# Designing an antibody Fv against a halobacterial output domain

The target is a Halobacterial output domain-containing protein from Halobacteria.

Target sequence: MTTPSTRVVEAVAEFRDVDPAELPPLYDVVDPDALDALFDSTGTSSSRREGTVEFVYAGIFVRVDASGGVELTSAADPE

Starting Fv, numbered sequentially along each chain: VH: QVQLQQSGPELVKPGASVKISCKASGYTFTNRSISWVKQRPGEGPEWIGRIQPYEGKTSSTGKFKDKATLTADKSSNTAYIHLSSLTSEDSAVYFCARKGFGFSPDYWGQGTTLTVSS VL: DIQMTQSPASLSASVGEAVTITCRLSENANNYVAWYQQKQGKSPQLLVYRASDLEEGVPSRFSGSGSGTQFSLKINSLQPEDFGTYYCQHSSVRSSTFGGGTKLEIK

Computed backbone of the complex, before any changes:
Amino acid sequence: MTTPSTRVVEAVAEFRDVDPAELPPLYDVVDPDALDALFDSTGTSSSRREGTVEFVYAGIFVRVDASGGVELTSAADPE
Amino acid sequence: QVQLQQSGPELVKPGASVKISCKASGYTFTNRSISWVKQRPGEGPEWIGRIQPYEGKTSSTGKFKDKATLTADKSSNTAYIHLSSLTSEDSAVYFCARKGFGFSPDYWGQGTTLTVSS
Amino acid sequence: DIQMTQSPASLSASVGEAVTITCRLSENANNYVAWYQQKQGKSPQLLVYRASDLEEGVPSRFSGSGSGTQFSLKINSLQPEDFGTYYCQHSSVRSSTFGGGTKLEIK
């Protein structure tokens, strides 16, 4: 089971063409445990919510939606 | 819903070149790499390489480095593989696939059959 | 280059039985190992990624496990629709390698 924080690191690593270990720590910009907790689905009786989490990580605008989808846009080269 | 739509079958002569397209929809094209995979009849898949469309960065196996050139067009959400100096060994089905979590291809195109015939 | 040795090359089993397919890597690798099912004439379909994560929509009778150099796909309670060829794959940001495949026939 891939956590949201892992999905973000992998997506950004792929976007930047680097190994995940070469990226700065995610905790420099967000609390990974808090991010993972926000993604807790209805299967655990946690709250149901609509919304997104947005932040900049390794020069990339990251958006995580309620379904755990990860969207990326370069902070320096938007679309 | 994610879709990868590939161009149609190709019948070409040895020595020629061919360009196969893979049009992506249902997601942000620049967020994920597109991988290309070769599969000859009766054989398993063989990974060729991938392109990250954001800046056009590519990687490929040494076997395909001089055979295949990968490009992408962000304005049309389309990835391409260009195969050169074709021989009968290049006859195969070619798939494009989007890289998902764990760097694993999750959505695949329908495949494009290339036949290289004298 | 990582080599992947997949076994068995072919397998025959009855509906309701359990089977295990294995994939051995030539060197220690991270857990970026995936498993695919391919029906004749179709593109491969992802079953498991990151060694043990089940792709959405895949029946829970499929499970992946392993680490290091040895990874396995288990299919519990085989169904008629499970026949086909199965492949393991190791992936990284820049490279990928498939196993040789396992042809699964249902008796």
């Amino acid at each position: 089971m891939t956590t949201p924080s892992t999905r973000v690191v992998e997506a950004v690593a792929e976007f930047r063409d680097v190994d995940p270990a070469e990226l700065p720590p995610l905790y420099d910009v967000v609390d990974p445990d808090a991010l993972d907790a926000l993604f807790d689905s209805t299967g655990t009786s946690s709250s149901r919510r609509e919304g997104t989490v947005e932040f900049v990580y390794a020069g990339i605008f990251v958006r995580v939606d309620a379904s755990g989808g990860v969207e990326l846009t370069s902070a320096a080269d938007p679309e | 819903q994610v879709q990868l739509q590939q161009s149609g079958p190709e019948l070409v002569k040895p020595g020629a070149s061919v360009k196969i397209s893979c049009k992506a929809s249902g997601y942000t094209f620049t967020n994920r790499s597109i991988s290309w995979v070769k599969q000859r009849p009766g054989e398993g898949p063989e990974w060729i390489g991938r392109i990250q469309p954001y800046e056009g960065k590519t990687s490929s196996t040494g076997k395909f480095k001089d055979k295949a050139t990968l490009t992408a067009d962000k304005s049309s959400n389309t990835a391409y593989i260009h195969l050169s100096s074709l021989t009968s060994e290049d006859s195969a089905v070619y798939f494009c696939a989007r890289k998902g979590f764990g760097f694993s291809p999750d959505y695949w195109g329908q495949g494009t059959t290339l036949t290289v015939s004298s | 280059d990582i080599q992947m040795t997949q076994s068995p090359a072919s397998l025959s089993a009855s509906v309701g039985e359990a089977v295990t397919i294995t994939c051995r890597l030539s060197e220690n690798a991270n857990n970026y190992v995936a498993w695919y099912q391919q029906k004749q004439g179709k593109s491969p379909q992802l079953l498991v990624y990151r060694a043990s994560d089940l792709e959405e929509g895949v029946p829970s009778r499929f499970s992946g496990s392993g680490s290091g150099t040895q990874f396995s796909l288990k299919i519990n309670s085989l169904q008629p629709e499970d026949f086909g060829t199965y492949y393991c794959q190791h992936s990284s940001v820049r490279s990928s390698t498939f196993g040789g495949g396992t042809k699964l026939e249902i008796k």

All structures and binding outcomes here are computed predictions, and none comes from an experiment.

## Mutant 1

How does the starting design respond to heavy Arg32Tyr, heavy Gly102Phe and light Tyr49Asn?

Predicted affinity decreases, so the start remains the incumbent, the best design so far. The backbone of heavy Gly102, in CDR-H3, hydrogen-bonds to target Glu10, while the other replaced residues only graze the target. Phenylalanine may crowd that bond, but the mutant has no reliable pose to confirm this.

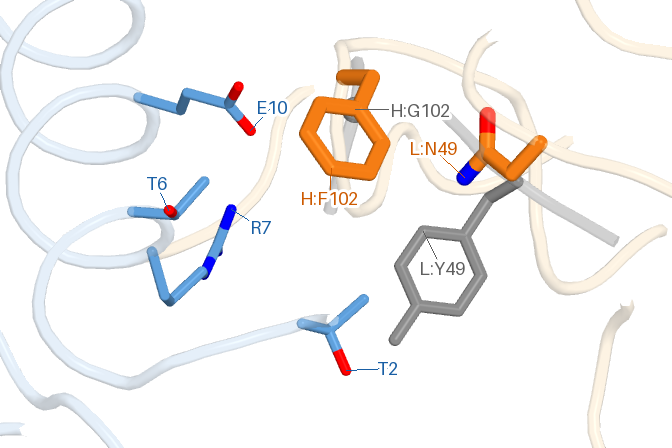
Heavy Gly102Phe and light Tyr49Asn are shown with old side chains in gray, new ones in orange, and target Thr2, Thr6, Arg7 and Glu10 in blue. The close-ups each come from a single predicted structure, whose polar contacts are dashed; the description keeps to bonds found in a majority of the models.

## Mutant 2

What follows from heavy Tyr54Ser, heavy Gly102Asp and light Val93Thr?

A large predicted loss follows. In the incumbent, heavy Tyr54 rests against target Phe15 and Ser74, and light Val93 against target Asp17 and Val18. The mutant cannot be placed with confidence. Plausibly, it gives up useful nonpolar surface while its new aspartate repels target Glu10.

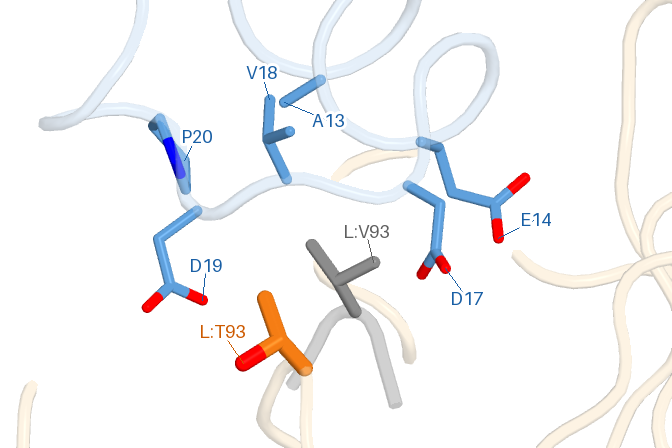
Light Val93Thr is overlaid on the incumbent's pose near target Asp17 and Val18.

## Mutant 3

What do heavy Asn31Glu, Arg50Tyr and Tyr54Arg do together?

The modelled interaction gets much weaker. Heavy Asn31 ordinarily hydrogen-bonds to the backbone of target Leu72, and heavy Arg50 forms a salt bridge with target Asp17. Removing that charge pair and putting a charge beside target Phe15 could both hurt, though no dependable pose emerges.

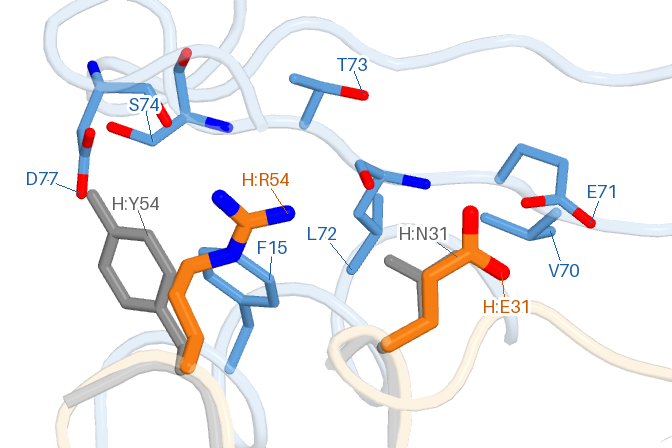
Heavy Asn31Glu and Tyr54Arg are overlaid on the incumbent's pose near target Phe15, Glu71, Leu72 and Ser74.

## Mutant 4

How does light Tyr32Asn fare alongside light Asp53Arg?

Predicted affinity is far lower. The incumbent's light Tyr32 hydrogen-bonds to target Glu10, and light Asp53 brushes target Met1 and Thr2. The new geometry is uncertain, but asparagine may be too short to reach the glutamate, and arginine may be unwelcome near the target's amino terminus.

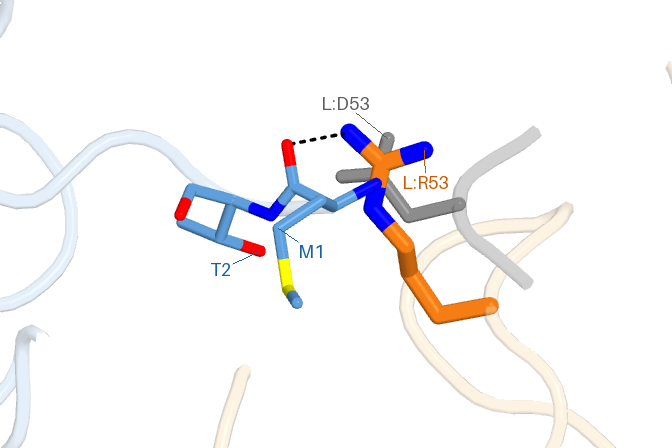
Light Asp53Arg appears with target Met1 and Thr2.

## Mutant 5

What is the effect of heavy Tyr54Asn with heavy Gly102Ser?

The pair is predicted to be advantageous, and both swaps enter the incumbent. Heavy Ser102 keeps the backbone hydrogen bond to target Glu10 and adds one from its side chain. Heavy Asn54 still meets target Phe15 but leaves Ser74. A small hydroxyl donor suits a carboxylate, which may explain the gain, although neither swap is tested alone.

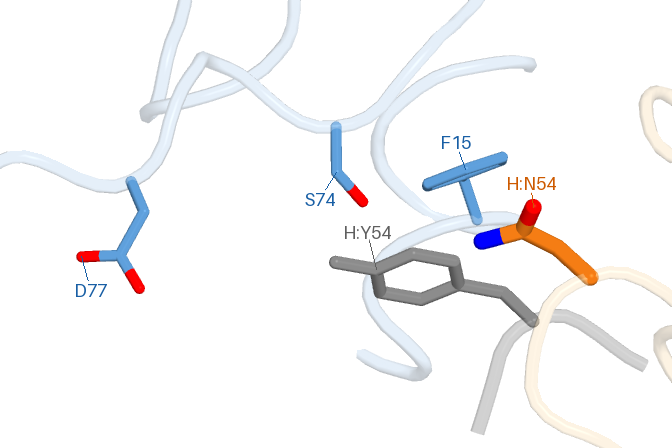
Heavy Tyr54Asn is drawn with target Phe15, Ser74 and Asp77.

## Mutant 6

Where do light Tyr32Leu, Tyr49Trp and Arg50Trp take the design?

Predicted affinity decreases sharply. Both tyrosines only skim the target in this incumbent, but light Arg50, in CDR-L2, forms a salt bridge with target Glu10. Tryptophan cannot replace that charge, and adjacent indoles may be too bulky. With no trustworthy pose, these explanations remain inferences.

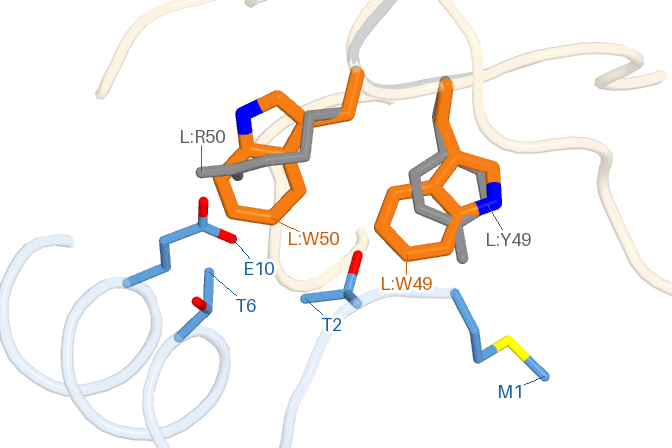
Light Arg50Trp and Tyr49Trp are overlaid on the incumbent's pose near target Met1, Thr2, Thr6 and Glu10.

## Mutant 7

What happens with heavy Ser33Thr, heavy Lys99Trp and light Arg50Ala?

The combination is predicted to be severely damaging. Heavy Thr33 and Trp99 both add contact with target Glu14, yet heavy Phe103 and light Val93 lose theirs, suggesting that the extra bulk displaces neighbours. Light Ala50 also gives up the salt bridge to target Glu10.

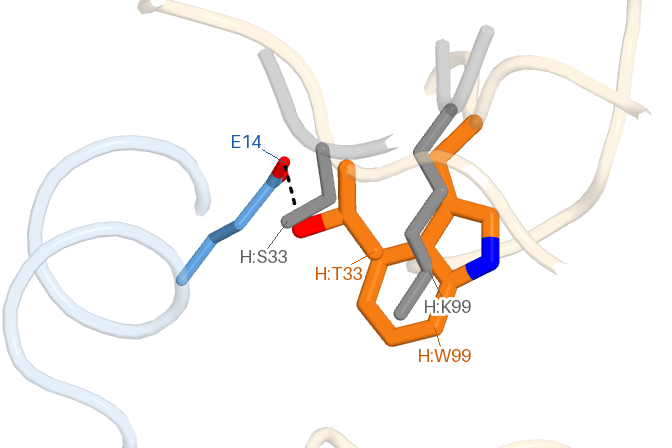
Heavy Ser33Thr and Lys99Trp are shown with target Glu14.

## Mutant 8

How do heavy Asn54Asp and light Asp53Asn compare with the incumbent?

Predicted affinity is lower. Heavy Asp54 still lies against target Phe15, light Asn53 keeps the hydrogen bond to the backbone of target Met1, and light Tyr32 gains one to target Glu10. These contacts do not explain the loss.

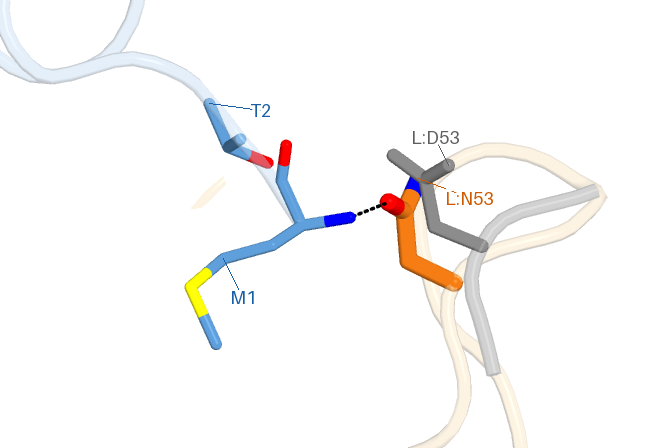
Light Asp53Asn appears beside target Met1 and Thr2.

## Mutant 9

What comes of heavy Asn31Tyr and Phe101Tyr?

They are predicted to be tolerated, with about the same affinity, and the incumbent stays. Heavy Tyr31 spreads over target Phe15 and Leu72 through Ser74, trading the backbone bond at Leu72 for bonds at Thr73 and Ser74. Heavy Tyr101 stays against target Arg7 and bonds to the Val70 backbone. Heavy Thr28, however, loses its hydrogen bond to target Glu71, so gains and losses may cancel.

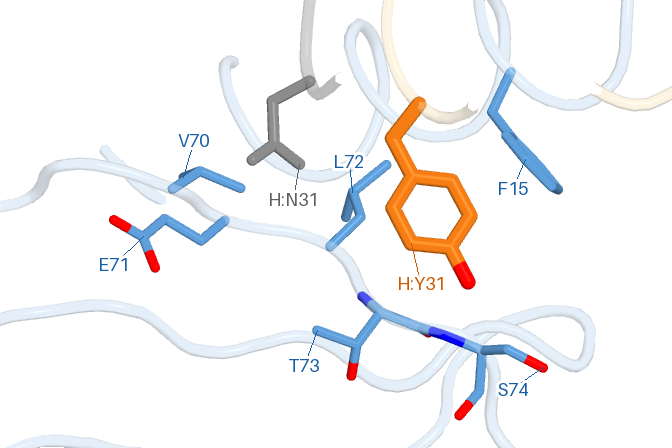
Heavy Asn31Tyr is drawn with target Phe15 and Val70 through Ser74.

## Mutant 10

What results from heavy Pro105Asp plus light Ser92Lys?

Predicted affinity is essentially unchanged, and neither swap is kept. Neither position, in CDR-H3 and CDR-L3 respectively, holds a stable contact with the target before or after, which probably explains why each can accept a charge.

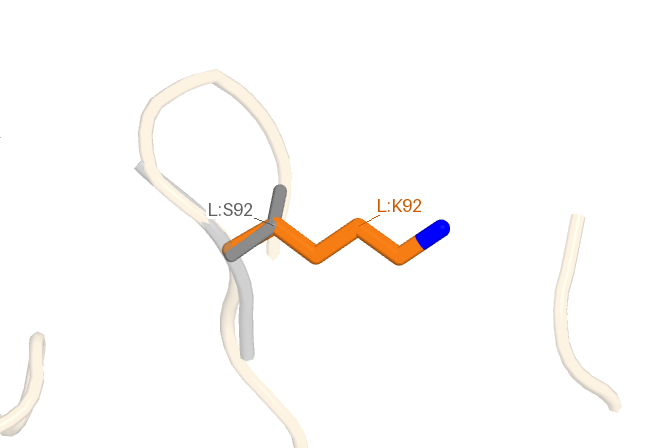
Light Ser92Lys is shown with no target residue close enough to draw.

## Mutant 11

How does the design take heavy Ser33Arg and light Tyr49Glu?

The modelled interaction gets far weaker. Heavy Ser33 hydrogen-bonds to target Glu14, whereas arginine forms salt bridges with both Glu14 and Asp17. But heavy Thr28, Asn54 and Ser102 lose contacts with target Glu71, Phe15 and Glu10, respectively, and light Glu49 stays peripheral. The long arginine may gain its charge pairs at the expense of the surrounding fit.

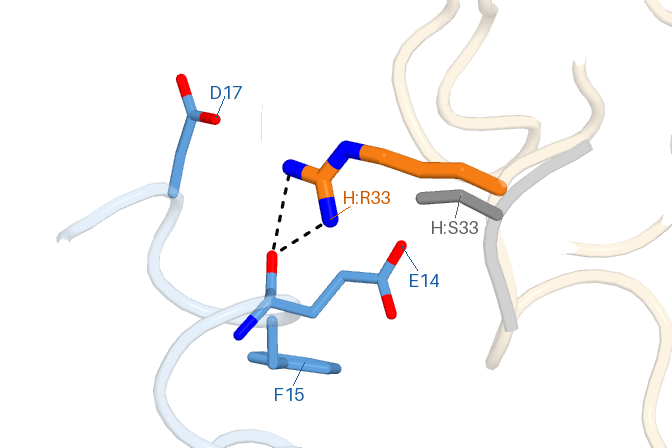
Heavy Ser33Arg appears with target Glu14, Phe15 and Asp17.

## Mutant 12

What do heavy Arg32Tyr, Asn54Tyr and Phe101Trp bring?

They bring a predicted gain, and all are carried forward. Restored heavy Tyr54 covers target Ser74 as well as Phe15 and hydrogen-bonds to the Asp77 backbone. Heavy Trp101 lies against target Arg7, as phenylalanine does, while heavy position 32 has no lasting contact either way. Broader aromatic surfaces may help, since an indole pairs well with arginine, but the credit cannot be divided.

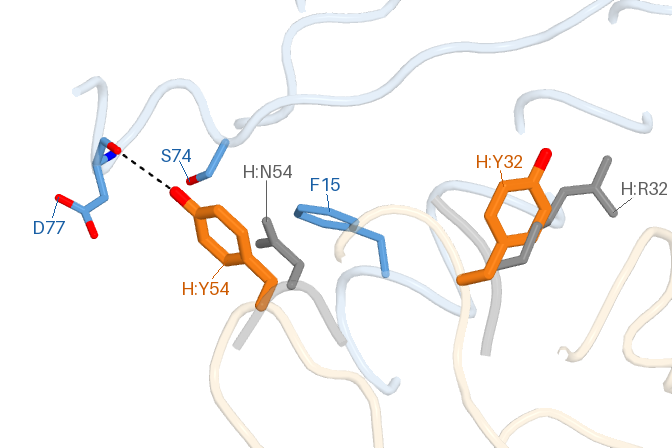
Heavy Asn54Tyr and Arg32Tyr are shown with target Phe15, Ser74 and Asp77.

## Mutant 13

How do heavy Asn31Ser and light Tyr49Leu turn out?

Predicted affinity increases, making this the incumbent. Heavy Ser31 hydrogen-bonds to the backbone of target Leu72 in place of asparagine's bond to Glu71, and neighbouring heavy Tyr32 now bonds to the target Val70 backbone. Light position 49 remains marginal, grazing target Arg7 instead of Thr2. Together, the smaller side chains may let CDR-H1 settle along the target strand.

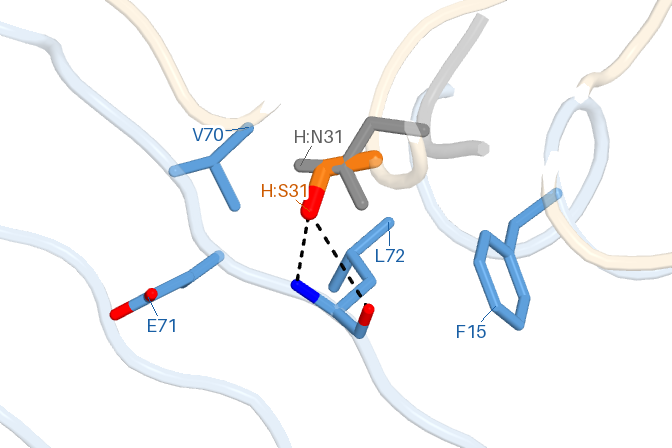
Heavy Asn31Ser is drawn with target Phe15, Val70, Glu71 and Leu72.

## Mutant 14

What is the outcome of heavy Ser102Asn with light Arg94His?

The result is a predicted loss. Heavy Asn102 still hydrogen-bonds to target Glu10, and light His94 to target Asp17, but the mostly neutral histidine lacks arginine's salt bridge. The bonds from heavy Tyr32 to target Val70 and light Tyr32 to target Glu10 also disappear. Any of these losses could contribute.

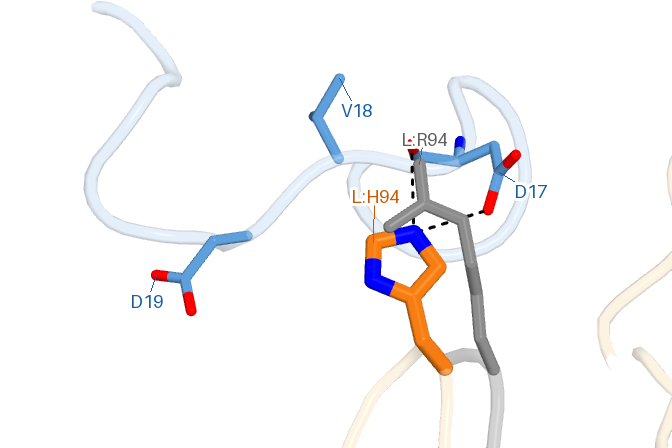
Light Arg94His appears with target Asp17, Val18 and Asp19.

## Mutant 15

What changes with heavy Ser31Ala and light Asp53Gln?

The modelled interaction gets weaker. Heavy Ala31 loses serine's bond to the target Leu72 backbone, and nearby bonds to target Val70 and Glu71 go too. Light Gln53 keeps aspartate's hydrogen bonds to target Thr2 but not its salt bridge to Arg7. The hydroxyl, the negative charge or both probably matter.

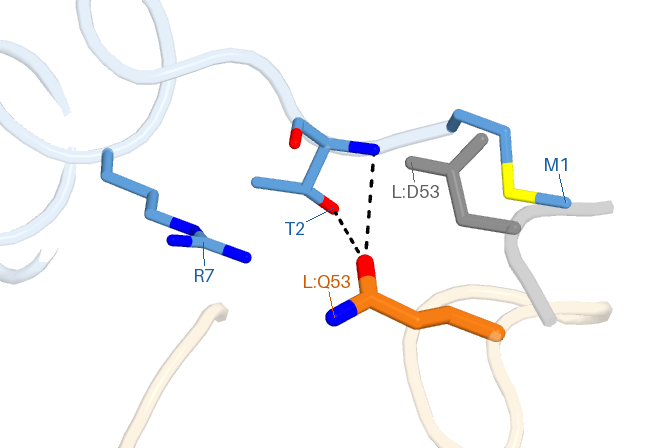
Light Asp53Gln is shown with target Met1, Thr2 and Arg7.

## What this target wants from a binder

Mutant 13 is the best design, with far higher predicted affinity than the start. It carries heavy Asn31Ser, Arg32Tyr, Phe101Trp and Gly102Ser, plus light Tyr49Leu, and its interface is modelled with confidence.

Final sequence: VH: QVQLQQSGPELVKPGASVKISCKASGYTFTSYSISWVKQRPGEGPEWIGRIQPYEGKTSSTGKFKDKATLTADKSSNTAYIHLSSLTSEDSAVYFCARKGWSFSPDYWGQGTTLTVSS VL: DIQMTQSPASLSASVGEAVTITCRLSENANNYVAWYQQKQGKSPQLLVLRASDLEEGVPSRFSGSGSGTQFSLKINSLQPEDFGTYYCQHSSVRSSTFGGGTKLEIK

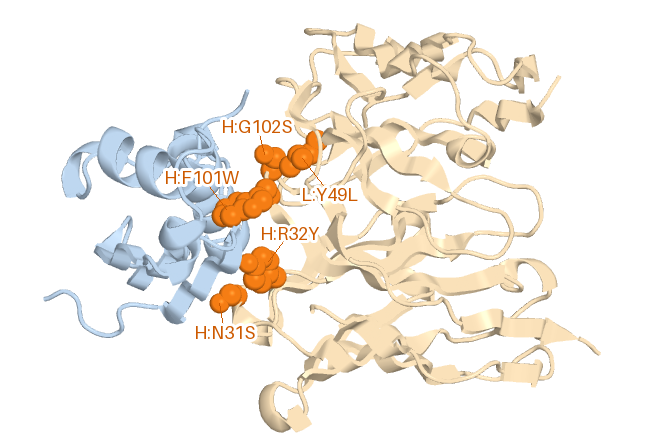
The whole final complex shows the target in pale blue, the binder in pale orange and side chains that differ from the start as orange spheres.

The predictions favor positive charges and hydrogen-bond donors around the target's acidic patch. Target Glu10 takes light Arg50, light Tyr32 and a small heavy Ser102. Target Glu14 takes heavy Ser33, Arg50 and Lys99, while target Asp17 pairs with heavy Arg50 and light Arg94. Target Arg7 calls for the opposite charge, supplied by light Asp53.

They also favor aromatic rings around this polar centre: heavy Tyr54 against target Phe15, heavy Trp101 against target Arg7 and Ala11, and heavy Phe103 against target Glu10, Glu14 and Pro20. Along the target strand from Val70 to Leu72, heavy Thr28, Ser31 and Tyr32 supply hydrogen bonds.

Because the swaps come in groups, the cautions are inferences. The predictions argue against removing the salt-bridging arginines, replacing light Asp53, shortening light Tyr32, or going larger than serine at heavy 33 or 102. Added contacts at one position are no assurance of a predicted gain when neighbours lose theirs.